Replacements in a minibinder against ribosomal protein uL18

The target is large ribosomal subunit protein uL18 from Heliobacterium modesticaldum.

Target sequence: MIKKLDRDAARQKKHMRIRKRVKGTEERPRLCVFRSLNHIYAQVVNDVTGRTLVAASSLDGEFKAANVSGGNIEGAKKVGELIAKKALEKGIDKVVFDRGGYIYHGRIAALAEAAREAGLQF

Starting binder sequence: QKEFDEFIRTAFHSFMKATTAFNRLYLGDESFTEDRLKAILKEMDKDIKKQERLYKKIKDEEDRAEAEELIAQSKRLREMFEELQ

Folding the sequences together gives this model.
Amino acid sequence: MIKKLDRDAARQKKHMRIRKRVKGTEERPRLCVFRSLNHIYAQVVNDVTGRTLVAASSLDGEFKAANVSGGNIEGAKKVGELIAKKALEKGIDKVVFDRGGYIYHGRIAALAEAAREAGLQF
Amino acid sequence: QKEFDEFIRTAFHSFMKATTAFNRLYLGDESFTEDRLKAILKEMDKDIKKQERLYKKIKDEEDRAEAEELIAQSKRLREMFEELQ
């Protein structure tokens, strides 16, 4: 009995932490980011439908035309500008930011700040 | 070059697919079930195996190191989701 109650309590605590995770909706879709050593990727996703609404990355032709690296602050800013531009063109001006388990620092922060400067609210 | 581009696009797509499916399961209106979580984990395992197959085709050492980092990120994400079983 005691062991069963402990397991149930642990499961409920895990579920409570999950419910604090960033959720995107149709009105405020989720701006999420992923990165590697030399690349950075951003998407705006509607978590209700499972659809990617817009995406931008250091792999895009538009990014490569800017002649910056995806592995540094300048490249992260460019991707932030691109994802915000694409979102705004589709009438998406409000998002919730999901840092994807990364620390809000360096390229992650630079991307987010550039997206805000370009007009996204979050 | 070409092989790394295919790898990295596949890896980033897999991250998006996994995190979206996870959010829909746990943050949607539907009740959590362990079977639905297991299905997400199984799909992640398929995607990790695909990443590993594409990785074998990459020759450049810097590209291989970056691919290894992304595979490790995929496995860490899978472990994090598994802890919720």

All structures and binding outcomes here are computer predictions, not measurements.

Trial 1 makes Ile8→Trp and Leu27→Lys in the binder's first helix and Gln73→Ser in its third. On the target, Ile8 touches His39 and Leu59, Leu27 meets Lys23, and Gln73 hydrogen-bonds to Tyr102 and the Arg35 backbone. For this variant, we'd expect binding to be far weaker than that of the running best, the starting design. No reliable complex emerges. Tryptophan may be too bulky, or the new lysine may repel target Lys23, but the effects cannot be separated.

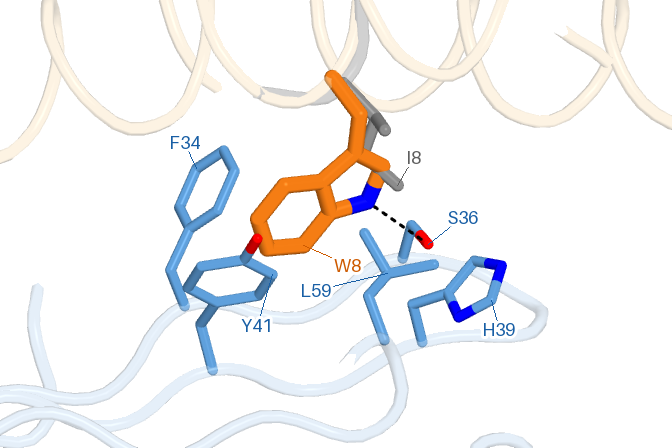
Ile8→Trp near target His39 and Leu59, with the old side chain gray, the new one orange and target residues blue. The close-ups each come from a single predicted structure, whose polar contacts are dashed; some don't hold up in repeat predictions, and the text doesn't count them.

Trial 2 pairs Arg24→Lys in the first helix with Glu66→Lys in the third. Arg24 lies against the target's Asp47–Gly50 stretch, while Glu66 hydrogen-bonds along its Ser36–His39 loop. The variant is predicted to bind much less tightly than the running best, and its placement is uncertain. Glutamate can accept hydrogen bonds from the loop's backbone and side chains, whereas a lysine side chain cannot, making Glu66→Lys a likely cause.

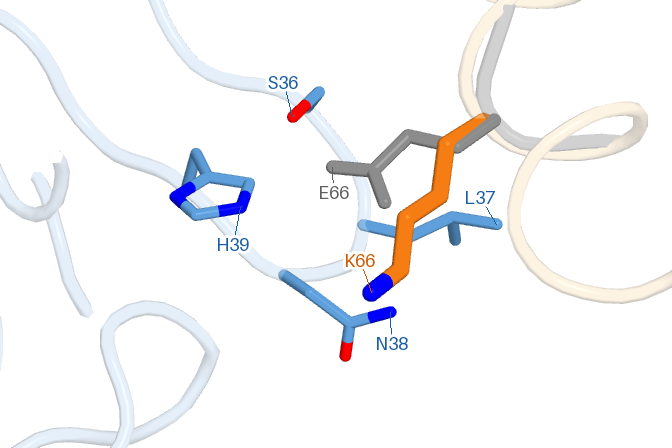
Glu66→Lys, overlaid on the earlier design's pose, with target Ser36, Leu37, Asn38 and His39.

Trial 3 combines Glu66→Lys with Phe22→Tyr, where the first-helix phenylalanine rests on target Arg21. Introducing the pair sharply lowers predicted affinity. Again the model finds no convincing arrangement, which adds to the suspicion that the target loop needs the binder's glutamate.

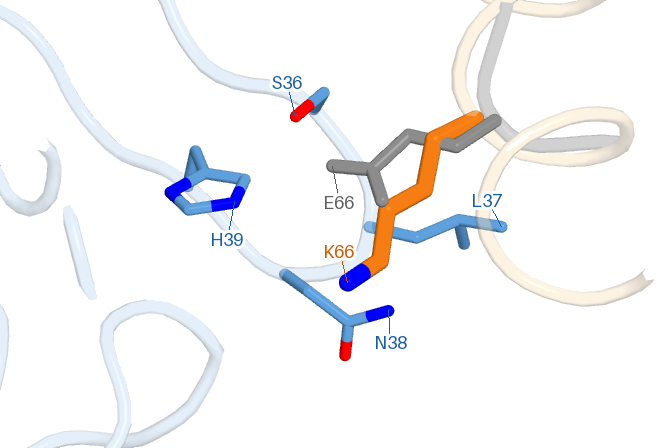
Glu66→Lys beside target Ser36 through His39, with the variant superimposed on the earlier pose.

Trial 4 tests Phe4→Tyr and Phe12→Met in the first helix. Phe4 touches target His39, and Phe12 sits among target Phe34, His39, Tyr41 and Leu59. Here we'd expect weaker binding than the running best's. Tyr4 keeps its contact, but Met12 reaches only Phe34 and Tyr41. A flexible methionine probably fills this largely aromatic patch less well than a flat ring.

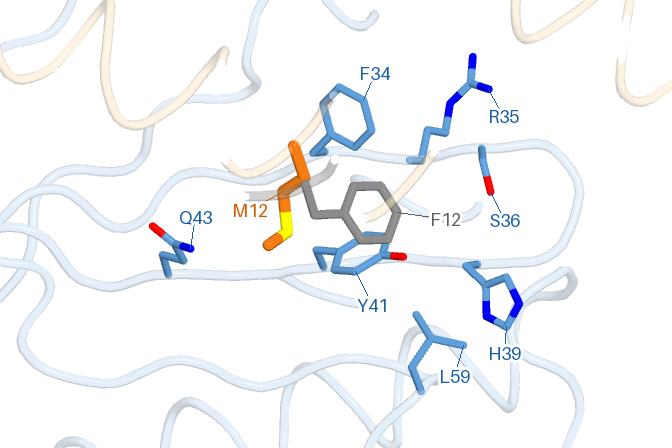
Phe12→Met with target Phe34, His39, Tyr41 and Leu59.

Trial 5 makes Phe12→Trp in that same patch and Tyr26→Phe, where the first-helix tyrosine leans on target Ile18. According to the model, this variant should bind far less tightly than the running best. It has no dependable bound structure. The larger ring may crowd position 12, though the lost hydroxyl at 26 could also matter.

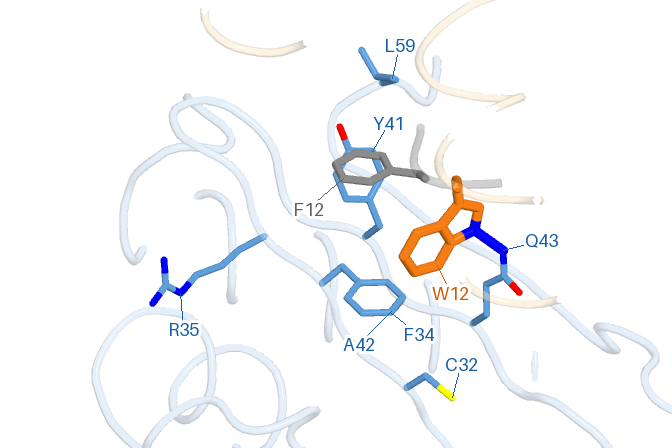
Phe12→Trp with target Phe34, Arg35, Tyr41 and Leu59.

Trial 6 joins Phe12→Met with Arg9→Leu, one helical turn away. Arg9 lies against target Leu59 and hydrogen-bonds to its backbone. These replacements decrease predicted affinity. Leu9 makes no lasting contact, and Met12 touches only target Tyr41. Leucine's side chain cannot form arginine's hydrogen bond, so both replacements may loosen the hold around Leu59.

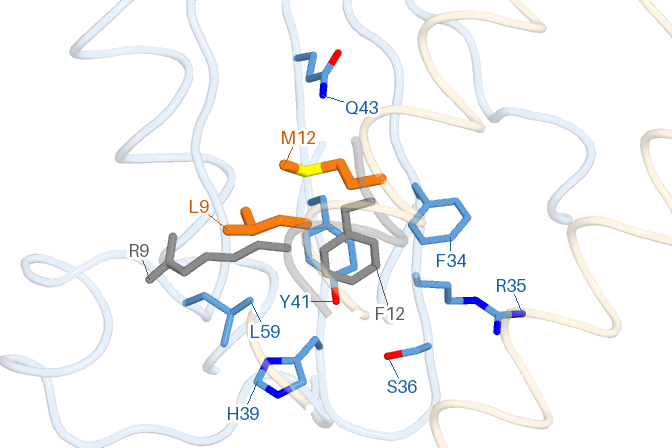
Phe12→Met and Arg9→Leu with target Phe34, His39, Tyr41 and Leu59.

Trial 7 introduces Asp5→Glu, Phe7→Leu and Tyr26→Ala, all in the first helix. Asp5 and Phe7 have no steady target contact, while Tyr26 touches target Ile18. For this variant, we'd expect stronger binding, and it becomes the running best with all three replacements. Glu5 reaches target Leu59 and forms a salt bridge with Lys64, plausibly thanks to its extra methylene. Leu7 stays off the interface, and Ala26 touches target Lys23. Binder Glu62 also engages target Leu37 and Asn38, so the gain may have several sources.

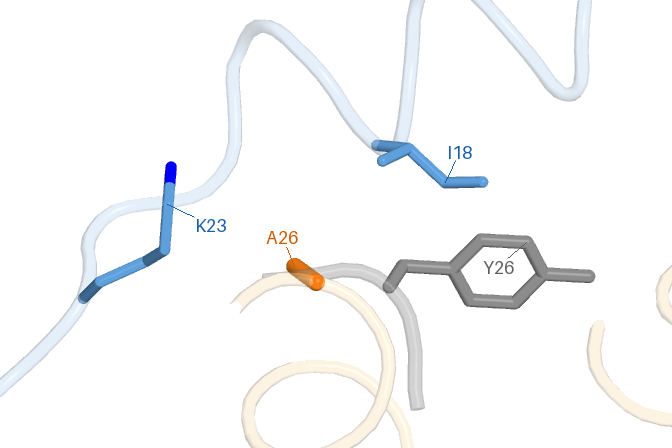
Tyr26→Ala with target Ile18 and Lys23.

Trial 8 makes Glu5→Trp and, in the third helix, Glu69→Leu. Glu5 holds the salt bridge to target Lys64, and Glu69 hydrogen-bonds to the target's Leu37 backbone. The variant is expected to bind much less tightly than the running best, and the model cannot place it reliably. Neither hydrophobic side chain can do the job of the carboxylate it replaces, which may explain the loss.

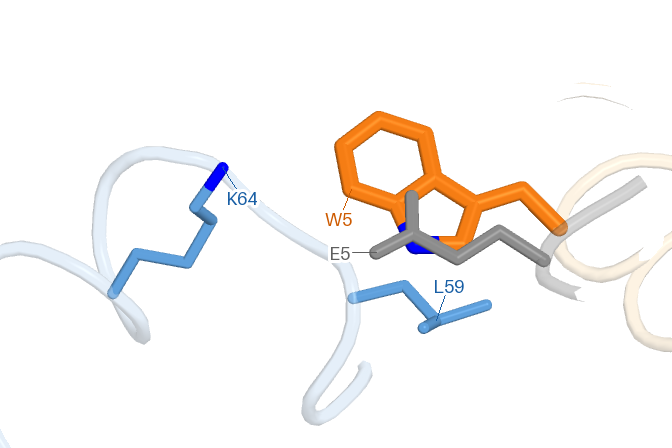
Glu5→Trp with target Leu59 and Lys64.

Trial 9 tests Arg24→Leu with the third-helix replacement Glu62→Asp. Arg24 now rests on target Thr49 and Gly50, while Glu62 touches target Leu37 and hydrogen-bonds to Asn38. Introducing them greatly decreases predicted affinity. The binder shifts, Leu24 only grazes target Lys23 and Asp47, and Asp62 loses contact. Both new side chains may be too short to reach the original partners.

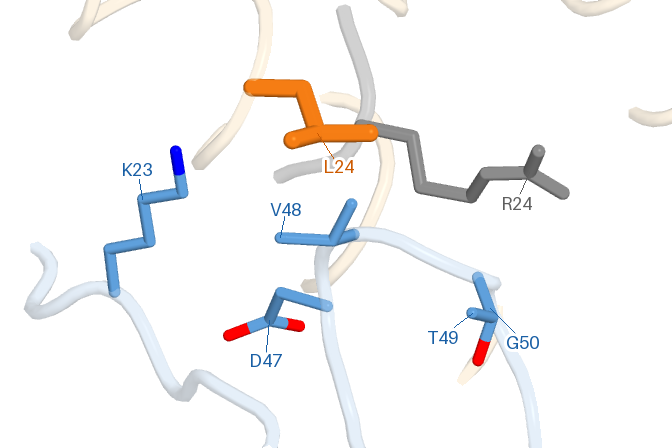
Arg24→Leu with target Lys23 and Asp47 through Gly50.

Trial 10 makes Leu27→His and Ala65→Arg. Leu27, at the end of the first helix, touches target Lys23, Asp47 and Val48, while Ala65 in the third has no steady partner. We'd expect this variant to bind more strongly, and it takes over as the running best. His27 lies against target Arg21 and Lys23 and hydrogen-bonds to the Arg21 backbone. Binder Arg24 gains hydrogen bonds to the backbone of target Asp47 and Val48. Since Arg65 makes no lasting contact, histidine's polar ring is the likelier contributor, though it is not tested alone.

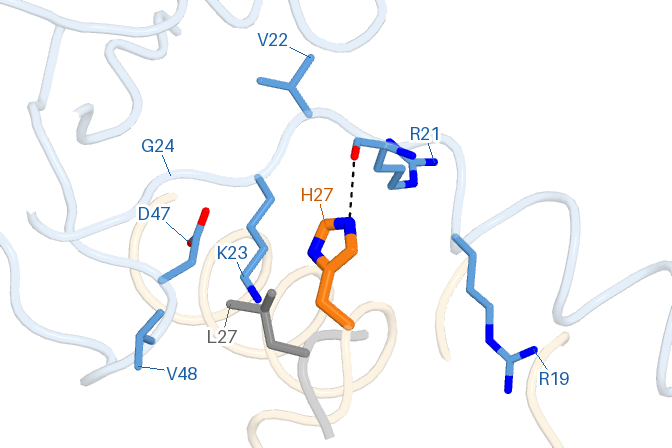
Leu27→His with target Arg21, Lys23, Asp47 and Val48.

Trial 11 combines Asn23→Thr in the first helix with Glu62→Asp. Asn23 hydrogen-bonds to target Asp47 and the Val22 backbone, and Glu62 to target Asn38. By prediction, the variant should bind far less tightly than the running best. Thr23 touches target Lys23 and Asp47 without those hydrogen bonds, and Asp62 again loses contact. A new salt bridge from binder Glu83 to target Lys14 apparently cannot compensate for shortening both polar side chains.

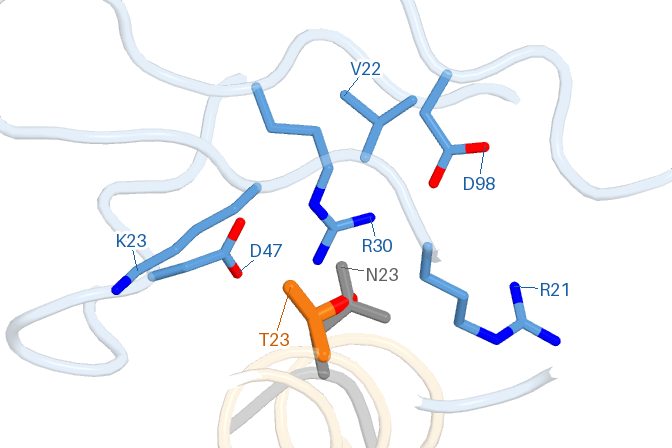
Asn23→Thr with target Val22, Lys23, Arg30 and Asp47.

Trial 12 makes Phe4→Tyr and Thr19→Ser in the first helix. Phe4 now only brushes target His39, and Thr19 rests on target Phe34. The pair increases predicted affinity and is carried forward in the running best. Tyr4 lies against His39 and hydrogen-bonds to it, while Ser19 keeps Phe34 and adds a hydrogen bond to target Arg30. Either hydroxyl could contribute. The result also points to Phe12→Met as the likelier liability in trial 4.

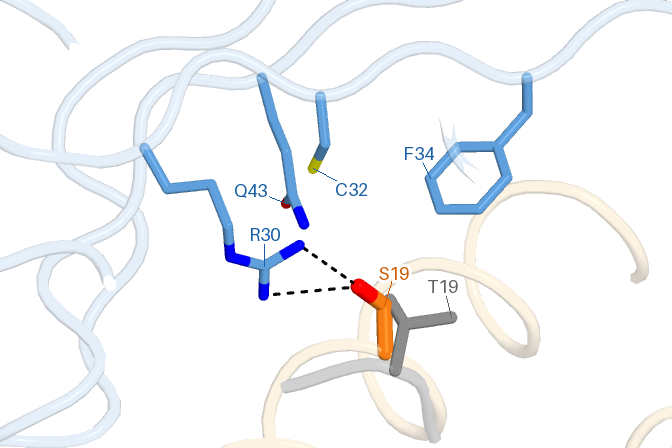
Thr19→Ser with target Arg30, Cys32, Phe34 and Gln43.

Trial 13 introduces Ala11→Gly, Phe12→Met and Asn23→Thr along the first helix. Ala11 has no steady partner. On the target, Phe12 touches Phe34, Arg35, His39 and Tyr41, and Asn23 hydrogen-bonds to Arg21, Val22 and Asp47. For this variant, we'd expect binding far weaker than the running best's. Met12 loses Arg35 and His39, and Thr23 trades the asparagine's hydrogen bonds for one to target Arg30. Gly11 stays out of contact but may destabilize the helix, compounding these losses.

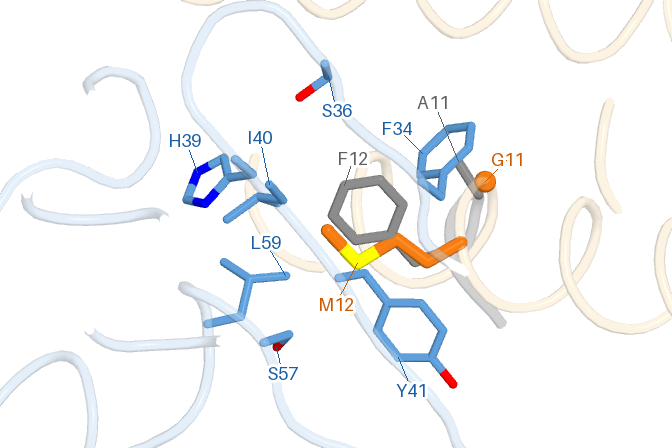
Phe12→Met and Ala11→Gly with target Phe34, His39 and Tyr41.

Trial 14 tests Phe15→Met and Phe22→Tyr in the first helix, where the rings touch target Phe34 and Arg21, respectively. The variant is predicted to bind about as well as the running best, which stays in place. Met15 keeps Phe34, while Tyr22 keeps Arg21 and adds target Ile18. Both positions seem to tolerate similar side chains, further implicating Glu66→Lys in trial 3.

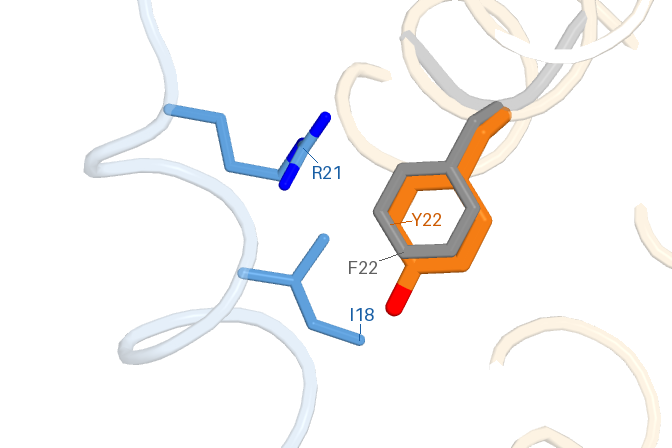
Phe22→Tyr with target Ile18 and Arg21.

Trial 15 makes Phe81→Tyr and Leu84→Tyr near the end of the third helix. Phe81 has no steady contact, and Leu84 touches target Ile18. Introducing them leaves predicted affinity essentially unchanged, and neither is kept. Tyr81 skims target Arg21, and Tyr84 reaches Lys14 as well as Ile18. These peripheral gains may be offset by lost packing at binder Ser19, Arg24 and Glu62.

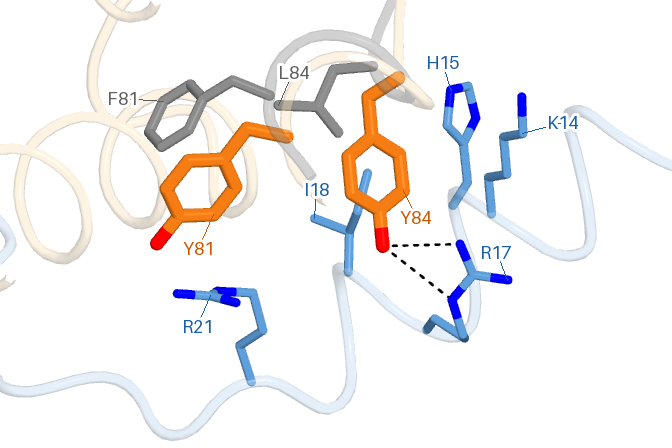
Leu84→Tyr and Phe81→Tyr with target Lys14, Ile18 and Arg21.

Trial 16 pairs Phe12→Met, in the aromatic patch, with Leu70→Val, where the third-helix leucine touches target Ser36. We'd expect weaker binding than the running best's. Met12 gains target Leu59 but loses Arg35 and His39, and Val70 contacts target Phe34 instead of Ser36. The missing ring is again a plausible cause, although the smaller valine may share the responsibility.

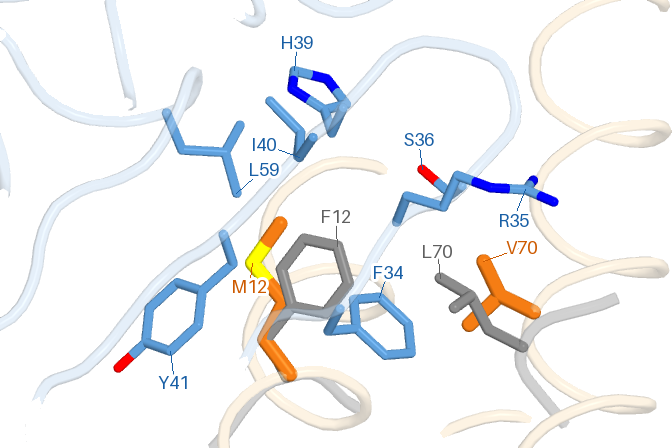
Phe12→Met and Leu70→Val with target Phe34, Ser36, His39 and Tyr41.

Trial 17 combines Phe12→Met with His27→Leu. Phe12 occupies the aromatic patch, and His27 touches target Lys23 and hydrogen-bonds to the Arg21 backbone. In the model, this variant should bind less tightly than the running best. Met12 retains only target Phe34 and Tyr41. Leu27 returns to target Lys23, Asp47 and Val48, while the backbone hydrogen bonds made by binder His27 and Arg24 disappear. This reverses contacts gained in trial 10 and suggests that histidine helps organize this end of the interface.

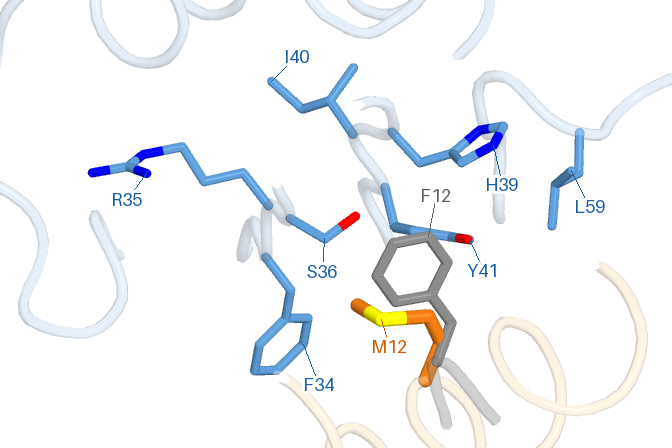
Phe12→Met with target Phe34, Arg35, His39 and Tyr41.

The overall best is the design from trial 12, carrying Phe4→Tyr, Asp5→Glu, Phe7→Leu, Thr19→Ser, Tyr26→Ala, Leu27→His and Ala65→Arg. Its interface is modelled with confidence, and its predicted binding is far stronger than the starting design's.

Final binder sequence: QKEYEELIRTAFHSFMKASTAFNRLAHGDESFTEDRLKAILKEMDKDIKKQERLYKKIKDEEDRREAEELIAQSKRLREMFEELQ

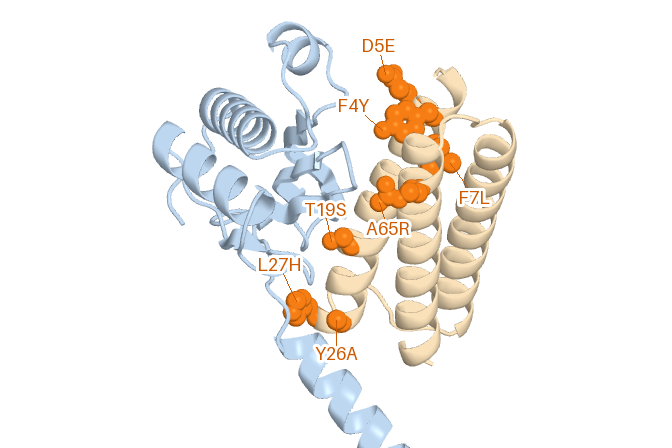
The whole final complex, with the target pale blue, the binder pale orange and side chains that differ from the start as orange spheres.

The predictions favor a binder whose first helix covers the target's Phe34, His39, Tyr41 and Leu59 with hydrophobic side chains at positions 8, 12, 15 and 16. Phenylalanine appears best at 12, since every variant with methionine or tryptophan there fares worse, though always alongside other replacements. Around this patch, the favored binder has polar groups that reach specific target partners: Tyr4 to His39, Glu5 to Lys64, Arg9 to the Leu59 backbone and Ser19 to Arg30. Farther along, binder Asn23, Arg24 and His27 hydrogen-bond to the target loops around Arg21 and Asp47.

On the binder's third helix, the predictions favor glutamates at 62, 66 and 69, facing the target's Ser36–His39 loop. They weigh against lysine at 66, shorter side chains at 23 and 62, and hydrophobic replacements for the charged residues at 5, 9, 24 and 69. Tryptophan at 8 is also suspect. Binder positions 15, 22, 81 and 84 appear more forgiving, accepting the paired replacements tried with no clear predicted gain or loss.